A glutamate sits on a helix of ASZ1 from Neognathae, its negative charge flanked by leucines. This mixed acidic and nonpolar surface is the target of a nanobody. All structures and effects described here come from computation rather than experiment.

Target sequence: MLQADKNEALKKALFRGDASLIEELLNSGISIETSFQFGWTPLMCAASVANFAVVRLLLDRGANACFEIDKYTVLMAACTAQASEENILNTVELLLSRNADPNLTCRY

Starting nanobody: QVKLEESGGGLVQAGGSLRLSCAASGRTSSIDVMGWFRQTPGKERELVAAIIFSDGKKHYADSVKGRFTISRDNAKSTVYLQMNSLKPEDTAVYYCAALSIKYKRIYWGPGTQVTVSS

Structure prediction before any mutation:
């Protein structure tokens, strides 16, 4: 109940852009790299809706900007989002600025 | 739609230099970003360098800053990657990529092998 409910709540919060709830759930111990049922990470979910603030929040907490599944990358998800062209470009630029080193997470 | 063609890869000794070129053809006015990614077997593709067409901003992987330079032909949708002070760790297939927000696509070239021998 508790862990499965938290994962579902995190997924919904990512798609709707609820940054406070996302932070609360991550602080409760859900992995930043958790894999949802379709194999996506939190960063992939946020990128797919081109939510700049949530993408930045996840990247600042060390999310893997180089993630891909079946050759579908986080960058592709941002590019194909149903959002304004400006939001998409800003999200893409943010990802590019943080995709410089696949080991950005936890690097001391 | 958009086709990308890389050239300039090859074998080089450590400390040497290579210059990669990527020519875009087709609906090139739709391109917002061009760049270079690289991949070694068993690993995810990683960004090497990118240039934003609207403002000329450039982004580099930390591992290549100070050694690689991305540039763009003023009149063409052609980008270059000048690769100096090459290291064996730079050995990879290098892919040119072009991103079109209008068409919601990332276009990829076929890739060019860069091999840096010690």
């Amino acid at each position: 109940m508790l862990q499965a409910d938290k994962n579902e709540a995190l997924k919904k919060a990512l798609f709707r852009g609820d940054a406070s709830l996302i932070e609360e759930l991550l602080n409760s111990g859900i992995s930043i790299e958790t894999s949802f049922q379709f194999g996506w990470t939190p960063l992939m979910c946020a990128a797919s809706v081109a939510n700049f603030a949530v993408v930045r929040l996840l990247l600042d907490r060390g999310a893997n900007a180089c993630f891909e599944i079946d050759k579908y990358t986080v960058l592709m998800a941002a590019c194909t989002a149903q959002a304004s062209e400006e939001n998409i470009l800003n999200t893409v630029e943010l990802l590019l600025s943080r995709n410089a080193d696949p080991n950005l997470t936890c690097r001391y | 739609q958009v086709k990308l063609e890389e050239s300039g890869g090859g074998l080089v000794q450590a400390g040497g230099s290579l210059r990669l070129s990527c020519a875009a053809s087709g609906r090139t006015s739709s391109i917002d970003v061009m760049g270079w990614f690289r991949q070694t077997p068993g690993k995810e593709r990683e960004l090497v360098a990118a240039i934003i067409f609207s403002d000329g901003k450039k982004h580099y992987a930390d591992s290549v800053k100070g050694r690689f330079t991305i540039s763009r032909d003023n009149a063409k949708s052609t980008v270059y990657l000048q690769m100096n002070s090459l290291k064996p760790e730079d050995t990879a297939v290098y892919y040119c990529a072009a991103l079109s927000i209008k068409y919601k696509r990332i276009y990829w070239g076929p890739g060019t092998q860069v091999t840096v021998s010690s």

Numbering is sequential along each chain and follows no antibody scheme. The glutamate is target E93, and binder D55 and H59 of CDR2 lie beside it. CDR3 covers a largely nonpolar patch that includes target L75, C79, I88 and L89, while the framework reaches target E68 and L96.

## Trial 1: CDR2 and CDR3

Owing to I52V/D55R/I101V/I106M, the complex is predicted to strengthen, and this variant becomes the current lead. Binder D55 holds a negative charge near target E93, whereas R55 forms salt bridges with E86 and E93, hydrogen-bonds to N90 and rests against L89. V52 makes only light contact, V101 keeps its predecessor's partners, and M106 retains target L75 and M76 but loses C79. Elsewhere, binder F37 takes over from L99 against target L75, and binder R45 engages target E68 and K71. The charge reversal is a plausible cause, although no replacement is tested alone.

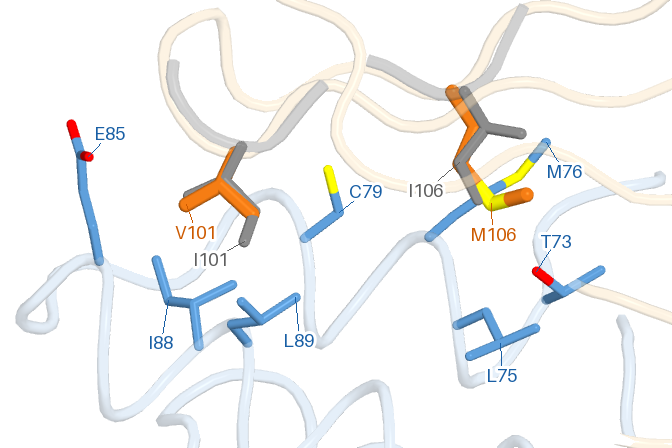
I101V and I106M near target L75, M76, I88 and L89, with old side chains gray, new ones orange and target residues blue. These views use one predicted model apiece and draw its polar contacts as dashes; only those that persist from model to model count as bonds in the text.

## Trial 2: Position 52

With V52E, the modelled complex seems more loosely bound than the current lead. Valine only grazes target L89, E93 and L96, while glutamate presses against E93, and binder R55 loses its contact with L89. Repulsion between the carboxylates is the likely reason, and V52 stays.

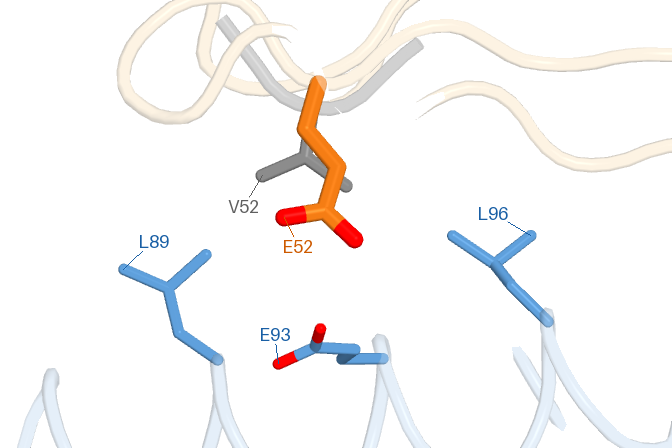
V52E beside target L89, E93 and L96.

## Trial 3: Along CDR2

For this binder, S54L/R55T/H59K is predicted to hinder binding severely. The variant cannot be placed reliably on the target, so its contacts are unknown. Threonine cannot reproduce the salt bridges of R55, and lysine may fit less well than histidine against target E93, L96 and S97.

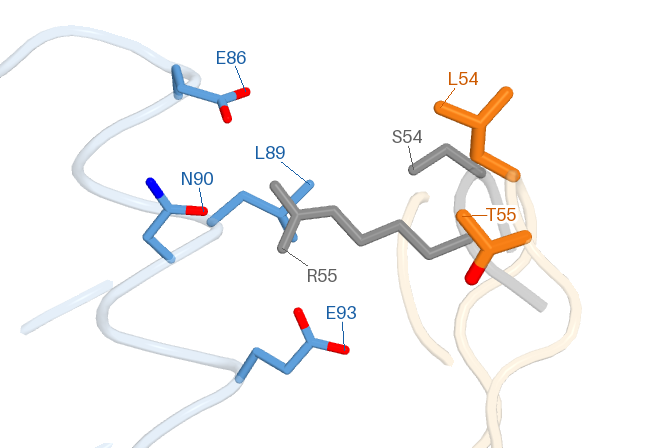
R55T and S54L, overlaid on the earlier pose, near target E86, L89, N90 and E93.

## Trial 4: Size and charge

As far as binding the target goes, V52G/R55Q/L99F/R105H is expected to be highly detrimental. No dependable bound arrangement emerges. Glutamine removes the positive charge facing target E86 and E93, and phenylalanine may crowd the place where binder L99 meets target C79 and V92, but these effects cannot be separated from the rest.

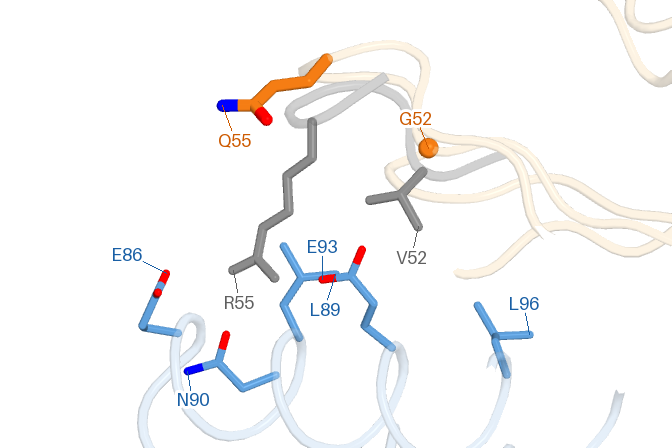
R55Q and V52G, overlaid on the earlier pose, near target E86, E93 and L96.

## Trial 5: Asparagines and aliphatic residues

S54N/H59N/L99I/R105L can be regarded as a downgrade to predicted binding. Binder H59 lies against target E93, L96 and S97, whereas N59 reaches only L96. I99 keeps target C79 but not V92, N54 loses a faint contact with L89, and L105 brushes C79 as arginine does. Binder R45 also loses a backbone hydrogen bond to target E68. Thinner packing overall may account for the decline.

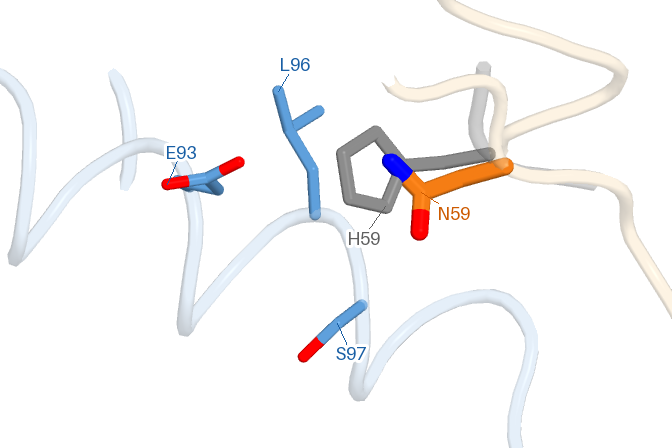
H59N beside target E93, L96 and S97.

## Trial 6: Positions 52, 104 and 105

In terms of predicted binding, V52I/K104E/R105P makes the binder far inferior to the current lead. Its position on the target is unresolved. In the lead, binder K104 rests on target T80 and hydrogen-bonds to the backbone of A81 at the end of a helix, where exposed carbonyls would probably disfavor glutamate. Proline may also distort CDR3.

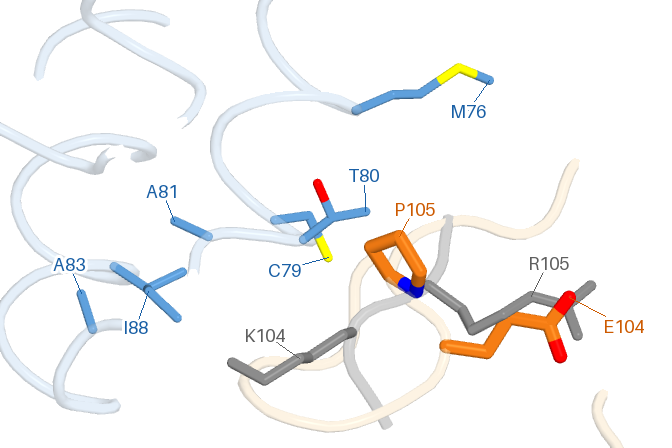
K104E and R105P, overlaid on the earlier pose, near target C79, T80 and A81.

## Trial 7: Positions 52, 55 and 101

Owing to V52A/R55H/V101I, the modelled complex weakens greatly. H55 hydrogen-bonds to target E93 but lacks the salt bridges of arginine and its contacts with L89 and N90. A52 only skims E93, and I101 meets target E85, I88 and L89 just as valine does. The contacts point toward the shorter, mostly neutral histidine, without isolating it.

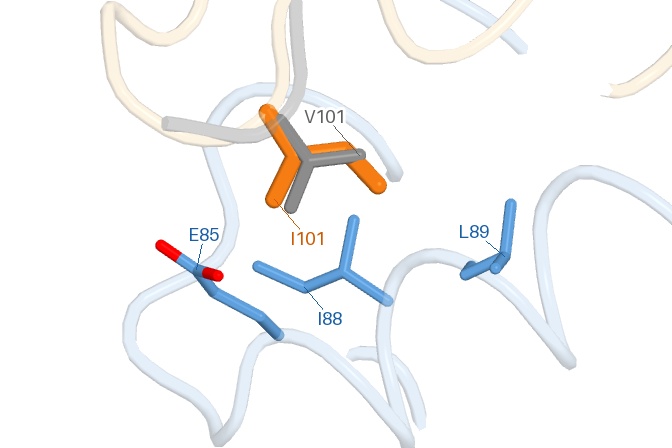
V101I beside target E85, I88 and L89.

## Trial 8: All three loops

With V33G/K57R/L99V/R105F, the computed complex seems less tightly bound. R57 turns a marginal contact with target E93 into a salt bridge. However, G33 gives up light contacts with target L89, V92 and L96, and V99 keeps C79 but loses V92, while F105 remains peripheral. Lost nonpolar contact or a more flexible CDR1 may outweigh the new charge pair.

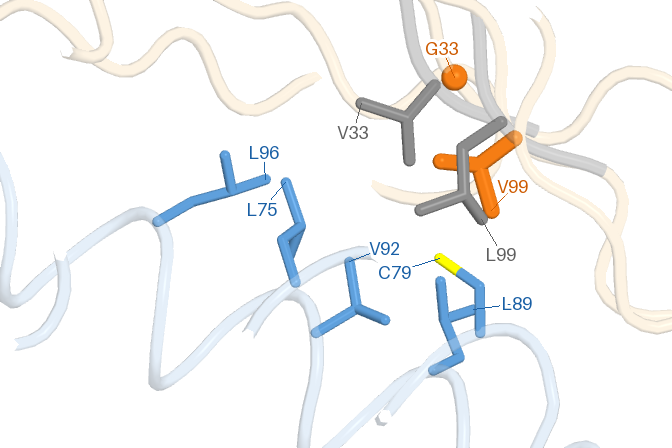
L99V and V33G near target C79, L89, V92 and L96.

## Trial 9: Polarity in CDR2 and CDR3

For this binder, S54F/H59L/L99K/K102N is expected to hinder binding greatly. The prediction settles on no trustworthy complex. Lysine would bring a charge against nonpolar target C79 and V92, and leucine would remove the polar ring beside E93 and S97. Binder S54 and K102 have little contact to lose.

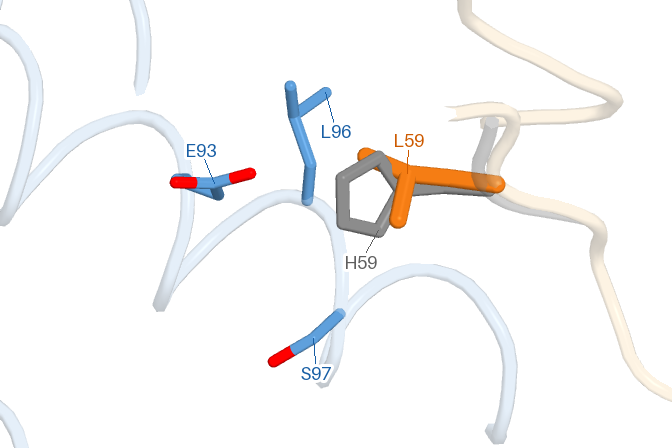
H59L, overlaid on the earlier pose, beside target E93, L96 and S97.

## Trial 10: Position 105

As far as predicted binding goes, R105P is strongly detrimental. Arginine scarcely reaches target C79 and proline makes no steady contact, so local contacts explain little. Farther away, binder F37 leaves target L75, and binder E44 and R45 lose hydrogen bonds to target N64 and E68, respectively. Proline, which restricts the backbone and lacks an amide hydrogen, may reshape CDR3 and shift the framework. It could also account for much of the loss in trial 6.

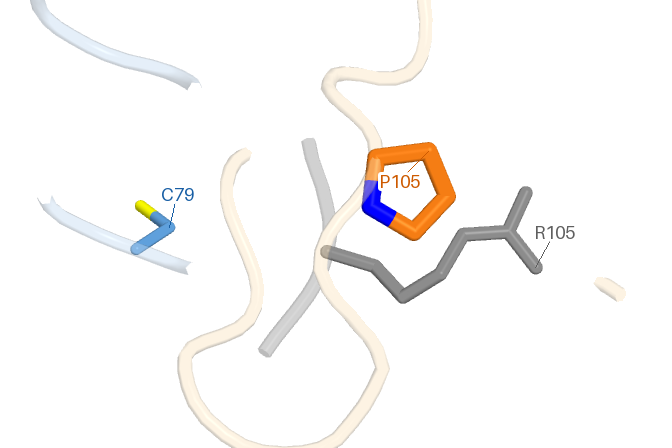
R105P near target C79.

## Trial 11: Positions 50, 55 and 105

A50I/R55E/R105Y amounts to a major downgrade to computed binding. No credible placement is found. Glutamate would face the like charges of target E86 and E93, and isoleucine may be too bulky where binder A50 sits against target L96.

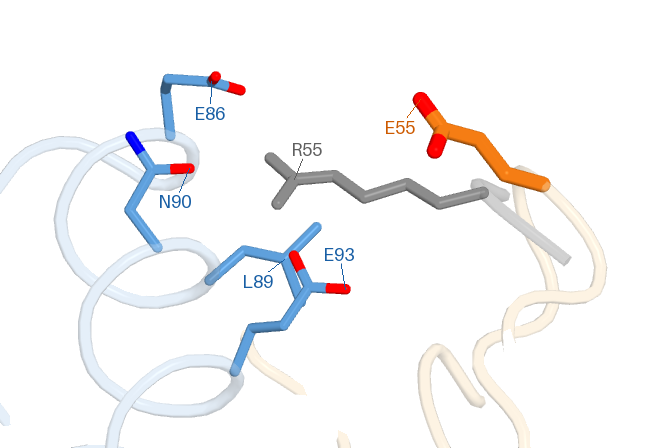
R55E, overlaid on the earlier pose, near target E86, N90 and E93.

## Trial 12: Position 104

In terms of binding the target, K104R is predicted to leave the binder on par with the current lead. Arginine keeps the contacts with target T80 and A81, adding packing against I88 and a hydrogen bond to the backbone of A83. These additions bring no evident advantage, and the lead keeps K104.

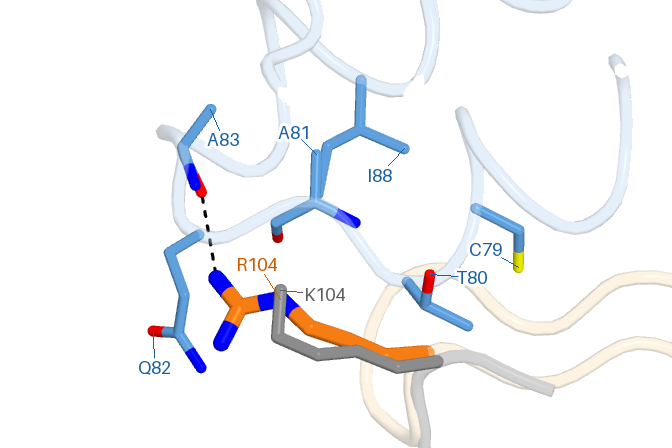
K104R beside target T80, A81, A83 and I88.

## Trial 13: Position 99

Owing to L99I, the complex is expected to strengthen, and the replacement enters the current lead. Leucine contacts target C79 and V92, whereas isoleucine here contacts only C79, so the contacts do not explain the gain. The result suggests that the loss in trial 5 arises from the accompanying replacements or their combination.

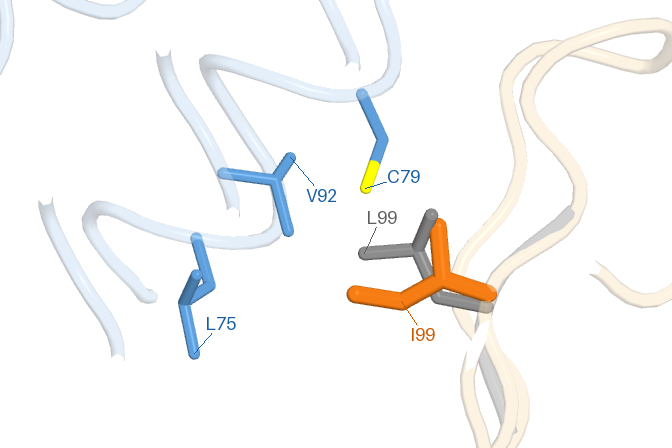
L99I near target L75, C79 and V92.

## Trial 14: Adjacent pairs

With S54Y/R55K/V101S/K102A, the modelled complex seems far more loosely bound. K55 preserves the bonds to target N90 and E93 but loses E86 and L89. S101 loses target E85 and sets a hydroxyl against nonpolar I88 and L89. Y54 makes no lasting contact, and A102 stays marginal. Poorer coverage of the helix around L89 is a possible explanation.

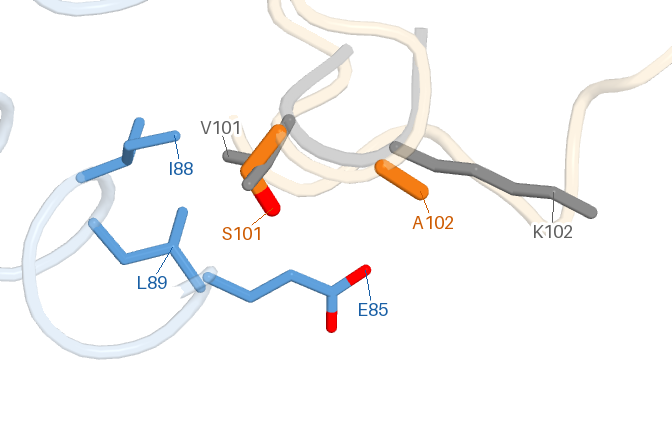
V101S and K102A near target E85, I88 and L89.

## Trial 15: Basic residues

For this binder, K57R/K104R/R105Q is predicted to help binding, and all three pass into the current lead. Where K57 hardly reaches target E93, R57 lies against it in a salt bridge. R104 again adds target I88 and the A83 backbone, and Q105 merely brushes C79, like arginine. Since K104R alone is neutral in the previous lead, R57 is an attractive explanation, though it is never isolated and also occurs in the loss of trial 8.

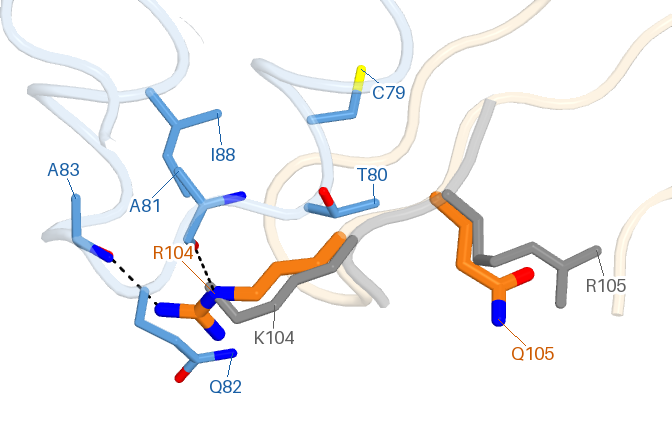
K104R and R105Q near target C79, T80, A81, A83 and I88.

## Trial 16: Positions 33, 55 and 99

As far as binding the target goes, V33I/R55K/I99D is computed to be very detrimental. The variant has no well-defined bound position. Aspartate would bury a charge against target C79 and V92, both of which I99 contacts in the current lead, and lysine may again fail to cover L89.

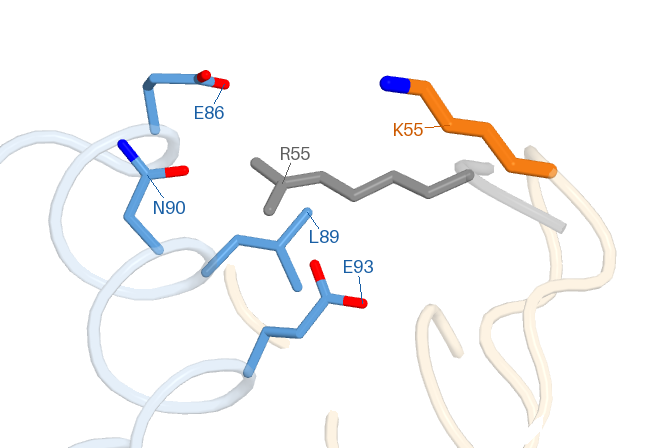
R55K, overlaid on the earlier pose, near target L89, N90 and E93.

## The final design and the site's preferences

The best design is that of trial 15, which carries I52V/D55R/K57R/L99I/I101V/K104R/R105Q/I106M. Its interface is modelled with confidence, and its predicted binding is far better than that of the starting nanobody.

Final sequence: QVKLEESGGGLVQAGGSLRLSCAASGRTSSIDVMGWFRQTPGKERELVAAIVFSRGRKHYADSVKGRFTISRDNAKSTVYLQMNSLKPEDTAVYYCAAISVKYRQMYWGPGTQVTVSS

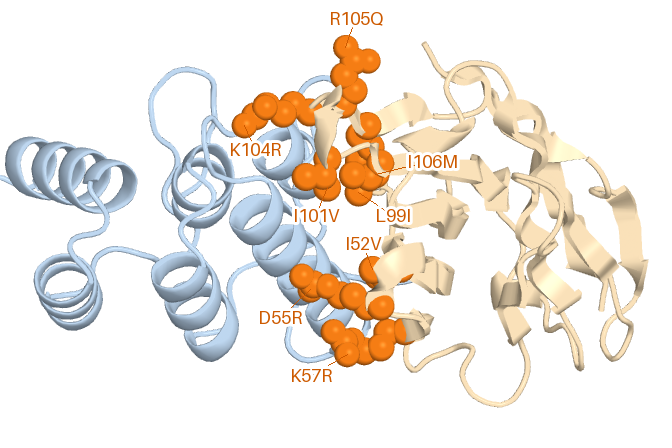
The whole final complex, with the target pale blue, the binder pale orange and side chains that differ from the start as orange spheres.

The predictions favor positive charge around target E93. Binder R55 and R57 form salt bridges with it, and H59 hydrogen-bonds to it while resting on L96 and S97. Every variant that replaces R55 fares much worse, even with lysine, although each carries other replacements too.

Over the neighboring nonpolar surface, they favor medium-sized hydrophobic side chains: binder I99 against target C79 and V92, V101 against I88 and L89, and M106 against L75, M76 and C79. Lysine or arginine at binder position 104 suits the target backbone near A81. Binder L47 and the small A50 cover target L96, and framework F37 and R45 hold target L75 and E68.

The clearest things to avoid are glutamate at binder position 52 and proline at 105, each unfavorable alone even though the residue it replaces makes little contact. Less directly, the predictions also disfavor an acid at 55 or 104 and a charge of either sign at 99.